The target is a RidA family protein from Bacteroidota.

Target sequence: MQKQSFDPWVWGKSTNSAQAVEVTDVKGTLYCSGQVAIDENGVPSNEDMRSQLIQTIKNLEKLISESGYESKNIVRLNVYTTSVNDFFSTCMDVYVPFLKTNGIEQATTLLEVKGLFATLTVELEATVVK

Starting minibinder sequence: MITVYVTDNFGDDAEIEIDDDDEVYVTFDDGSELEYQSGQVLTLEEDGSIASAYFLDADGNEWSLFVVREGDGEYTATLFEVDAN

Backbone model:
């Protein structure tokens, strides 16, 4: 499997994403359902957005690993949040290190949504390749 | 000009300045400064506006800054060294 990131604009470096990601010689593709802060018993978190993101990342990493994929090979990661302002003001010191520590170079769409499951505030949807 | 005070991911306090030309400066309480690399500052003149910037410290470590306008004169900043997990 070969990956290549495309970043044609200087301002793109501050977005913590690539403008495009090309993959070739793919042996498999994992389309993850959106992951949220739900515990092993299906109970949604009542913690703040930053704590929910930490739990969401753990759930996402577990899903990817148990499916026989690696988080470094996330090629697309969509972010859904009930507040873009809260995400940028409270979550970036979790979100950015998650990307950098795993060496993720991904295409991203980040959207504000009116609601998520139950009272949850953040959701991550990954596409992973191998 | 916008001035925002922040505590980084190590518990160290810093002053963030965004001048009228959208130049972003980070100065820690000990007087050390981060070196600006790149950023996206569209505007902080409306509620919900976001600014982001990357910096290097004197040792070459990467730092990220995000500033959110919550209201008139109200800003929240997040400052952290990227690989300090």
């Amino acid at each position: 499997m070969q990956k290549q990131s495309f970043d044609p604009w200087v301002w793109g470096k501050s977005t913590n994403s690539a403008q495009a990601v090309e993959v070739t010689d793919v042996k498999g593709t994992l389309y993850c359902s959106g992951q949220v802060a739900i515990d092993e018993n299906g109970v949604p978190s009542n913690e703040d957005m930053r704590s929910q993101l930490i739990q969401t990342i753990k759930n996402l990493e577990k899903l990817i690993s148990e499916s026989g994929y690696e988080s470094k090979n996330i090629v697309r990661l969509n972010v859904y949040t009930t507040s873009v302002n809260d995400f940028f003001s409270t979550c970036m010191d979790v979100y950015v290190p998650f990307l950098k520590t795993n060496g993720i170079e991904q295409a991203t769409t980040l959207l504000e949504v009116k609601g998520l499951f139950a009272t949850l505030t953040v959701e991550l949807e990954a596409t992973v390749v191998k | 000009m916008i001035t925002v005070y922040v505590t980084d991911n190590f518990g160290d306090d810093a002053e963030i300045e965004i001048d009228d030309d959208d130049e972003v400066y980070v100065t820690f309480d000990d007087g050390s400064e981060l070196e600006y690399q790149s950023g996206q500052v569209l505007t902080l003149e409306e509620d919900g506006s976001i600014a982001s910037a990357y910096f290097l410290d004197a040792d070459g470590n990467e730092w990220s800054l995000f500033v959110v306008r919550e209201g008139d004169g109200e800003y929240t900043a997040t400052l952290f060294e990227v690989d300090a997990n």

All structures here, and all verdicts on whether binding rises, falls or holds, are computed rather than measured.

Q: Binder Gln40, on strand 4, grazes target Trp11, Ser14 and Thr15. Predicted weaker or stronger: the binder with Gln40→Glu?

A: Neither. Glu40 makes the same glancing contacts, probably too light for the added charge to matter. The starting design remains the reference, the best design so far, on which each step builds.

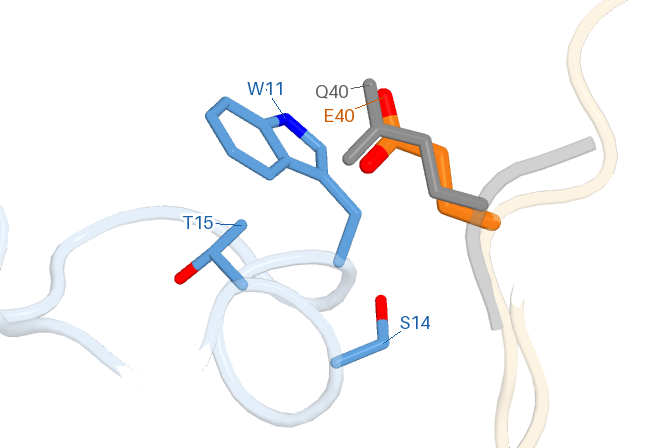
Gln40→Glu beside target Trp11, Ser14 and Thr15, with the old side chain gray, the new one orange and target residues blue. These views use one predicted model apiece and draw its polar contacts as dashes; some don't hold up in repeat predictions, and the text doesn't count them.

Q: Binder Phe55 has no steady target contact, while Val68, on strand 6, rests against target Asn85, Phe88 and Ser89. Is predicted binding worse or better with Phe55→Ala + Val68→Thr?

A: Much worse, with no reliable placement on the target. Threonine brings a hydroxyl near an aromatic ring, and losing Phe55 may weaken the binder's fold; either could be responsible.

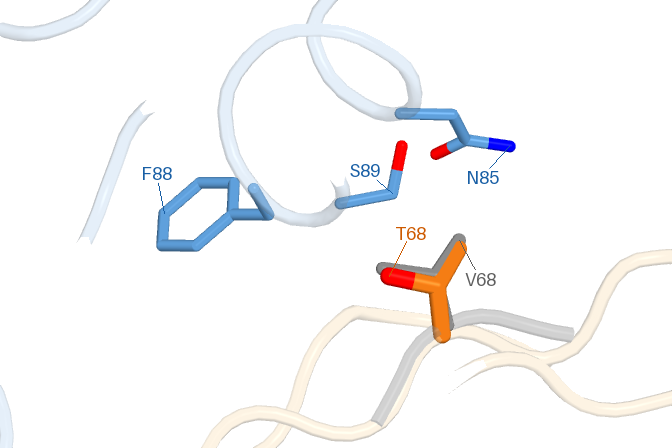
Val68→Thr, laid onto the earlier pose, with target Asn85, Phe88 and Ser89.

Q: Binder Ile50 leans on target Phe88, Ser52 brushes Ser14, Tyr54 lies against Lys13 and hydrogen-bonds to Asn16, and Asp83 skims Lys100. Suppose someone swapped in Ile50→Leu + Ser52→Gly + Tyr54→Arg + Asp83→Val. Would that be a predicted upgrade?

A: No, a large downgrade, leaving the pose uncertain. Arginine might repel target Lys13 and glycine might loosen strand 5, but the four substitutions cannot be separated.

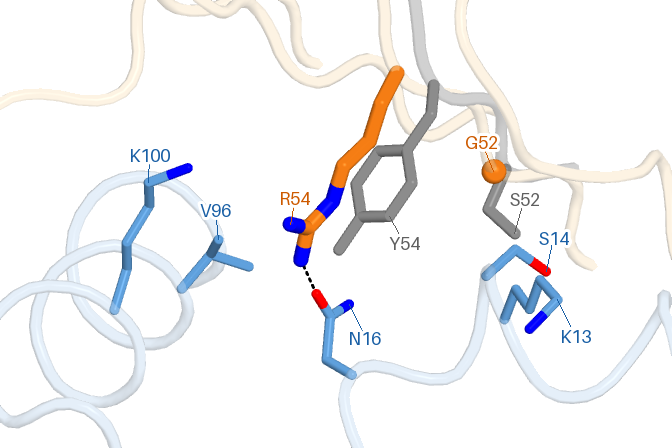
Tyr54→Arg and Ser52→Gly, with target residues including Lys13, Ser14 and Asn16.

Q: Binder Asp83, in a loop, just reaches target Lys100. What's the likely effect of Asp83→Tyr?

A: Likely a gain in binding, and this becomes the reference. Tyr83 settles against target Lys100 and Thr101, although binder Ile50 leaves Phe88 and the binder's own Asn85 loses its hydrogen bond to Thr101. The added packing may help, as may shedding a charge from this acidic binder.

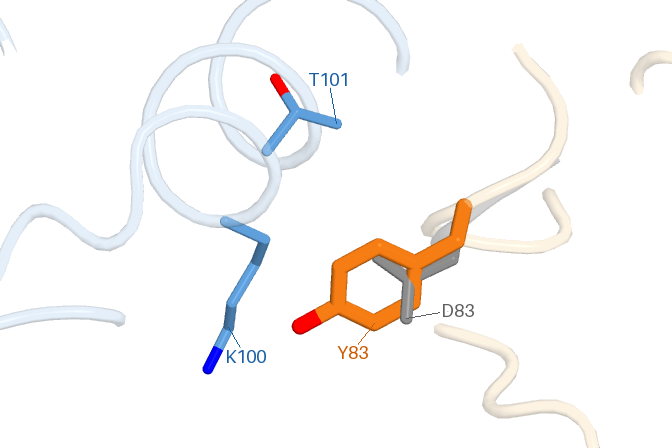
Asp83→Tyr with target Lys100 and Thr101.

Q: The binder's loop residue Ile50 now has no steady contact. Is predicted binding diminished in the Ile50→Pro variant?

A: Yes, diminished, so Ile50 stays. Pro50 does reach target Phe88, so the contacts don't explain the loss. Proline restricts the backbone, which may not suit the loop in this setting.

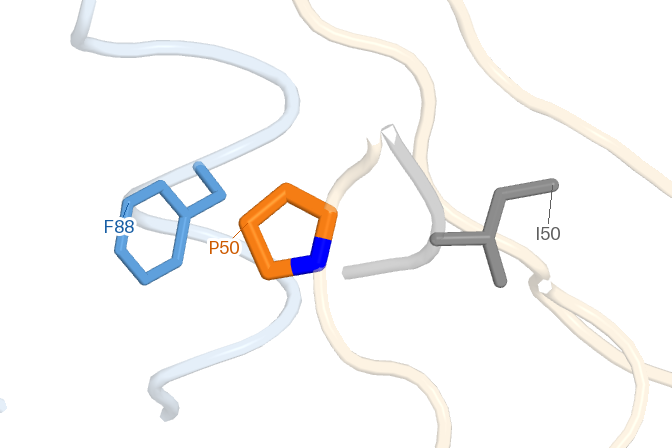
Ile50→Pro with target Phe88.

Q: Binder Ser52, on strand 5, hydrogen-bonds to the backbone of target Ser14. Predicted weaker or stronger: the binder with Ser52→Asn?

A: Neither, and the reference stands. Asn52 makes the same bond, and binder Ile50 returns to target Phe88. One small polar side chain apparently serves as well as the other.

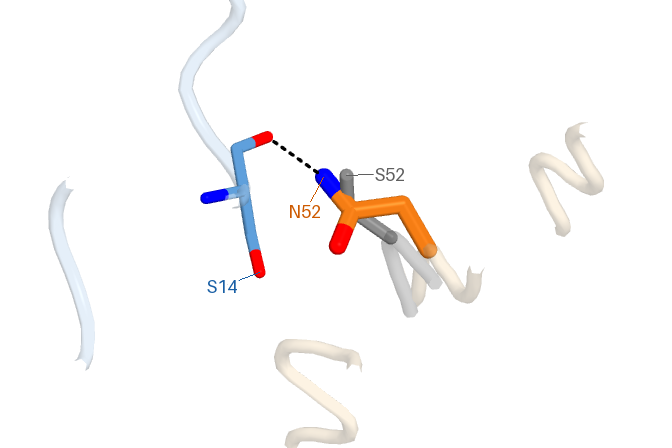
Ser52→Asn with target Ser14.

Q: Binder Ser52 has that backbone bond, and Phe80, on strand 7, covers target Met92, Asp93, Val96 and Pro97. Is predicted binding worse or better with Ser52→Met + Phe80→Leu?

A: Better, and both substitutions enter the reference. Met52 trades the bond for packing on target Phe88, while Leu80 keeps only Asp93 and Val96. Binder Ser38 gains a bond to the backbone of target Val10, Gln40 meets Trp11 and Ile50 meets Phe88, but Thr78 lets go of Ser89 and Asp93. Flexible, nonpolar methionine plausibly suits the aromatic ring, and the smaller leucine may let the binder reseat; neither can be credited alone.

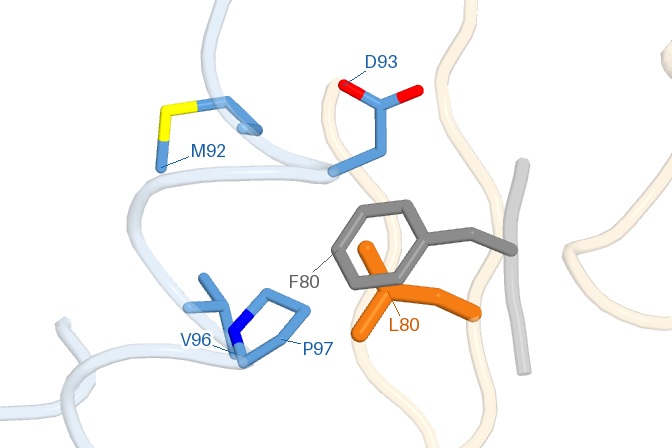
Phe80→Leu with target Met92, Asp93, Val96 and Pro97.

Q: Binder Tyr83 lies against target Lys100. Suppose someone swapped in Tyr83→Asn. Would that be a predicted upgrade?

A: No, more of a wash, so Tyr83 stays. Asn83 only brushes Lys100, while binder Met52 picks up target Ser14. The ring seems dispensable here, which suggests the earlier gain owed something to removing aspartate.

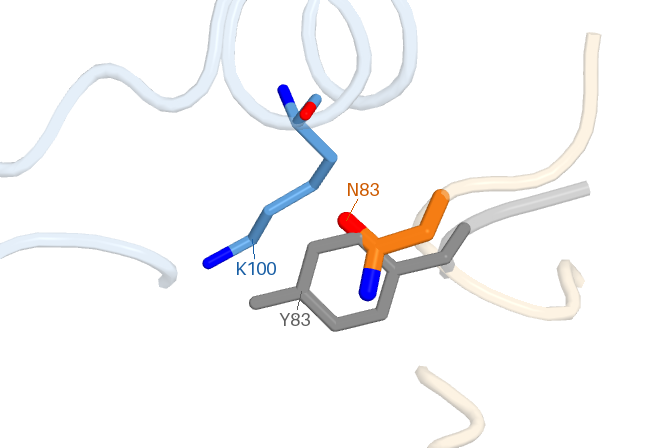
Tyr83→Asn with target Lys100.

Q: Binder Ile50 is now in contact with target Phe88. What's the likely effect of Ile50→Pro on this reference?

A: Likely a gain in binding, and it is carried forward. Pro50 nestles against target Val84, Asn85 and Phe88, and binder Met52 extends to Ser14 and Thr15. The same substitution hurt before Met52 and Leu80 arrived, so its rigid ring probably helps only when the surroundings position the loop suitably.

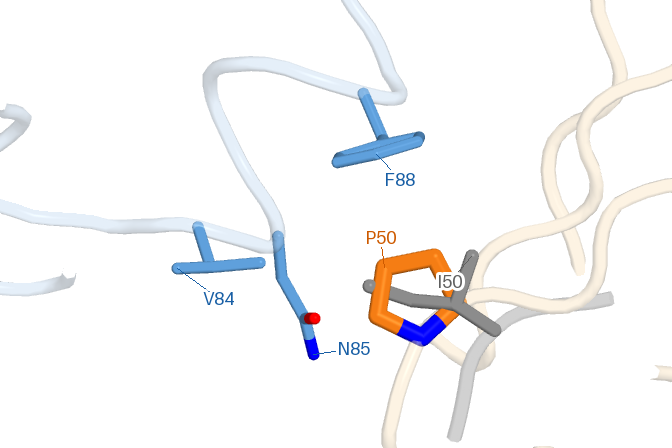
Ile50→Pro with target Val84, Asn85 and Phe88.

Q: Binder Ala84, near the chain's end, has no steady target contact. Is predicted binding diminished in the Ala84→Val variant?

A: Yes, greatly diminished, so alanine stays. The valine makes no steady contact either, leaving the loss unexplained by the interface.

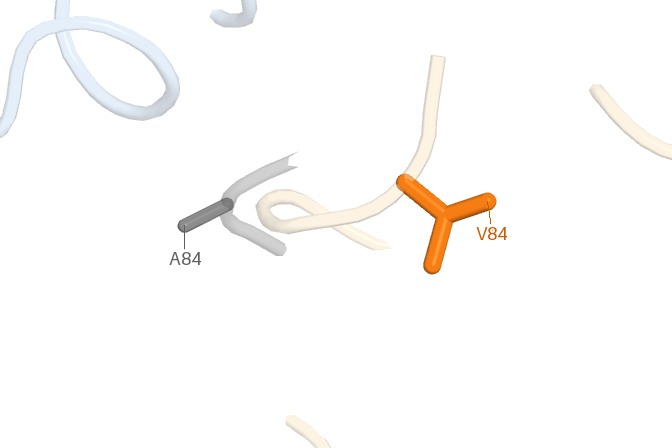
Ala84→Val, with the old binder laid onto the new pose and no target residue close enough to draw.

Q: Binder Phe10 has no steady contact, Gln40 rests on target Trp11, Glu70 grazes Ser89 and Thr76 presses against Ser89. Predicted weaker or stronger: the binder with Phe10→His + Gln40→Ile + Glu70→Lys + Thr76→Lys?

A: Stronger, and all four join the reference. His10 still makes no steady contact, and Ile40 gives target Trp11 a nonpolar partner. Lys70 hydrogen-bonds to target Asn85 and Ser89 and forms a salt bridge with Asp86, while Lys76 keeps the packing on Ser89 and bonds to its backbone. Binder Arg69 adds a backbone bond to target Asn85, though Pro50 loses Val84. Replacing a negative charge with a positive one near Asp86 is an appealing explanation, but the credit belongs to the group.

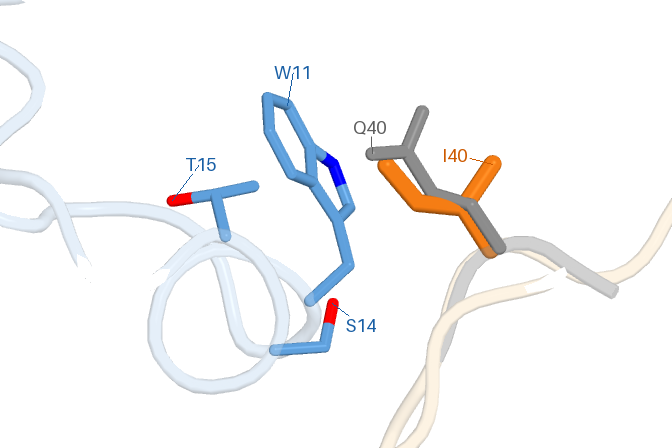
Gln40→Ile with target Trp11, Ser14 and Thr15.

Q: Binder Phe66, on strand 6, sits against target Phe88, Met92 and Val96. Is predicted binding worse or better with Phe66→Tyr?

A: Far worse, and no dependable pose emerges. The only addition is a hydroxyl, which probably finds neither room nor a good hydrogen-bond partner in this hydrophobic patch.

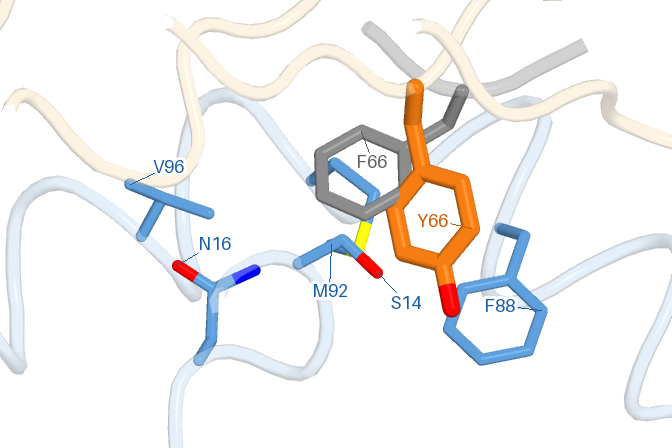
Phe66→Tyr with target residues including Phe88, Met92 and Val96.

Q: Binder Met52 spans target Ser14, Thr15 and Phe88, Ala53 skims Ser14, Phe66 fills the hydrophobic patch, and Leu80 touches Asp93 and Val96. Suppose someone swapped in Met52→Phe + Ala53→Val + Phe66→Ile + Leu80→Arg. Would that be a predicted upgrade?

A: No, a severe downgrade, without a convincing pose. Phe52 may crowd the interface, Ile66 may underfill the patch, and Arg80 brings charge beside target Val96. No single cause is isolated.

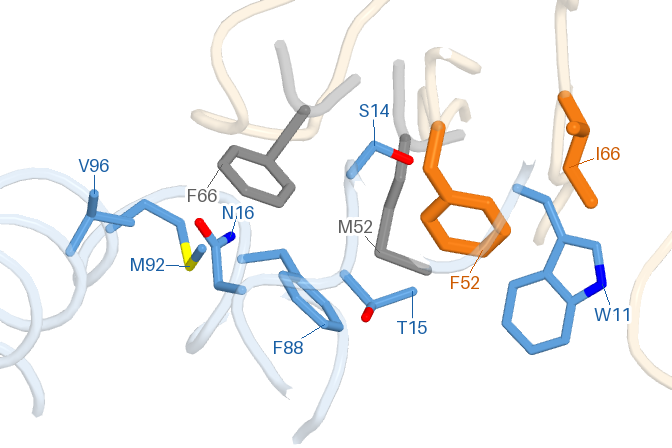
Met52→Phe and Phe66→Ile, with target residues including Ser14, Thr15, Phe88, Met92 and Val96.

Q: Binder Ile40 contacts target Trp11, Asp47 brushes Asn85, Glu62 forms a salt bridge with Lys13, and Lys76 bonds to Ser89. What's the likely effect of Ile40→Val + Asp47→Ala + Glu62→Asp + Lys76→Leu?

A: Likely a large loss in binding. Val40 and Leu76 keep their packing, but leucine cannot make the hydrogen bond, and Ala47 and the shorter Asp62 have no steady contact. Binder Ser64 also loses its bond to target Asn16, and Lys70 its links to Asn85 and Asp86. Together, these polar losses plausibly account for the drop.

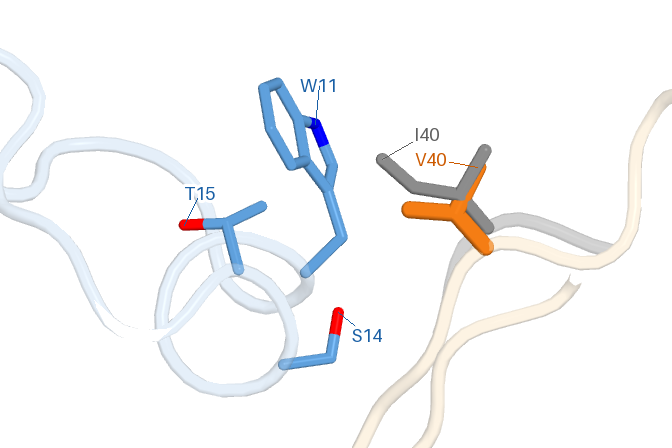
Ile40→Val with target Trp11, Ser14 and Thr15.

Q: Binder Ser38, on strand 4, touches target Val10 and hydrogen-bonds to its backbone, while Val82 rests on Lys100. Is predicted binding diminished in the Ser38→Ala + Val82→Leu variant?

A: Yes, sharply, and the binder has no clear placement. Alanine lacks the hydroxyl for that bond, and the longer leucine may fit poorly; either or both could matter.

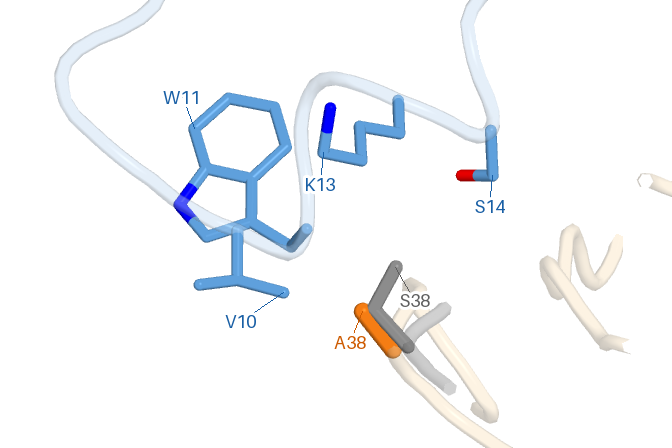
Ser38→Ala with target Val10, Trp11, Lys13 and Ser14.

Q: Binder Asp47 lightly touches target Asn85, and Leu80 lies on Asp93 and Val96. Predicted weaker or stronger: the binder with Asp47→Glu + Leu80→Arg?

A: Much weaker, with no trustworthy pose. Arginine could in principle pair with target Asp93, but the neighbouring surface is largely nonpolar. Both variants carrying Arg80 fare badly, which casts suspicion on it, though neither tests it alone.

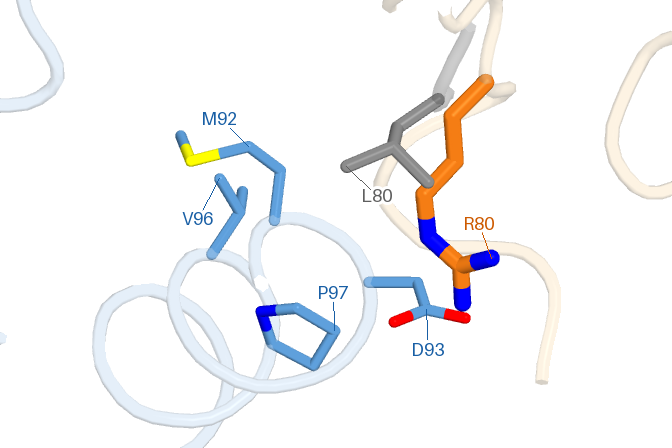
Leu80→Arg with target Met92, Asp93, Val96 and Pro97.

Q: Binder Lys70 links target Asn85, Asp86 and Ser89, and Leu80 covers Asp93 and Val96. Is predicted binding worse or better with Lys70→Glu + Leu80→Phe?

A: Far worse. Glu70 merely grazes target Ser89. Phe80 regains Met92 and Pro97, binder Thr78 bonds to the Ser89 backbone and Val82 reaches Val96, but binder Met52 loses Ser14 and Thr15, and Glu62 loses Lys13. Glutamate may repel target Asp86, and the larger ring may tilt the binder away from the Lys13 side.

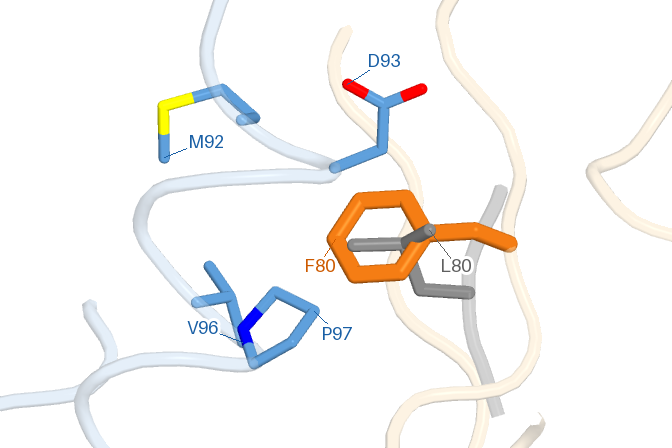
Leu80→Phe with target Met92, Asp93, Val96 and Pro97.

Q: Binder Thr43 has no steady contact, Pro50 meets target Phe88, Lys70 holds its polar network, and Tyr83 meets Lys100. Suppose someone swapped in Thr43→Ser + Pro50→Ile + Lys70→Glu + Tyr83→Asp. Would that be a predicted upgrade?

A: No, a downgrade. Ser43 makes no steady contact, and Ile50 and Asp83 keep their predecessors' partners, but Glu70 again only skims target Ser89. Binder Met52 loses target Thr15, and Arg69 its backbone bond to Asn85. Losing the lysine is a plausible cause, though not an isolated one.

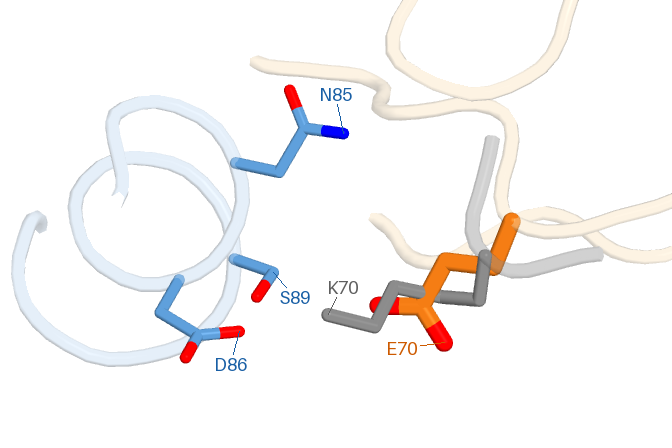
Lys70→Glu with target Asn85, Asp86 and Ser89.

The best design overall is the reference set in step 11, with a confidently modelled interface and far better predicted binding than the start. It carries Phe10→His + Gln40→Ile + Ile50→Pro + Ser52→Met + Glu70→Lys + Thr76→Lys + Phe80→Leu + Asp83→Tyr.

Final sequence: MITVYVTDNHGDDAEIEIDDDDEVYVTFDDGSELEYQSGIVLTLEEDGSPAMAYFLDADGNEWSLFVVRKGDGEYKATLLEVYAN

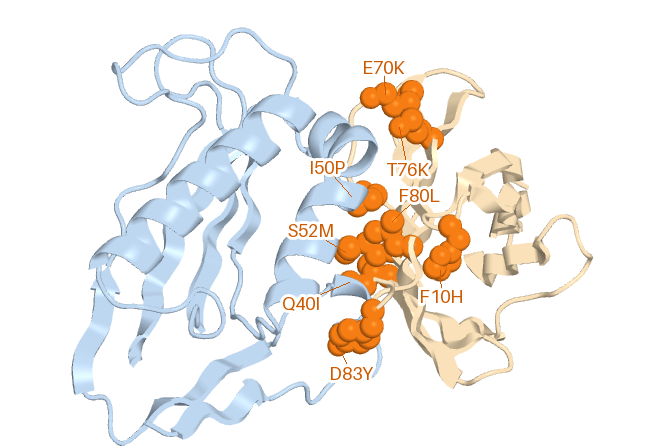
The final complex, with the target pale blue, the binder pale orange and side chains that differ from the start as orange spheres.

The predictions favor a nonpolar centre against target Phe88, Met92 and Val96: phenylalanine at binder position 66, flanked by Val68, Met52 and Leu80, with Pro50 helping once the last two are present. At one edge, they favor binder Ile40 on target Trp11, Tyr54 against Lys13 and Ser14, and polar partners from Ser38 to the Val10 backbone, Glu62 to Lys13 and Ser64 to Asn16. Elsewhere, they favor lysines at binder positions 70 and 76, facing target Asn85, Asp86 and Ser89, and Val82 with a neutral Tyr83 or Asn83 beside target Lys100. Many of these preferences rest on grouped substitutions.

The clearest things to avoid in the binder are tyrosine at 66 and valine at 84, each a large predicted loss alone. Arginine at 80, a return to glutamate at 70, and shortening or removing the polar side chains at the edges also look unfavorable, though only on evidence from combinations.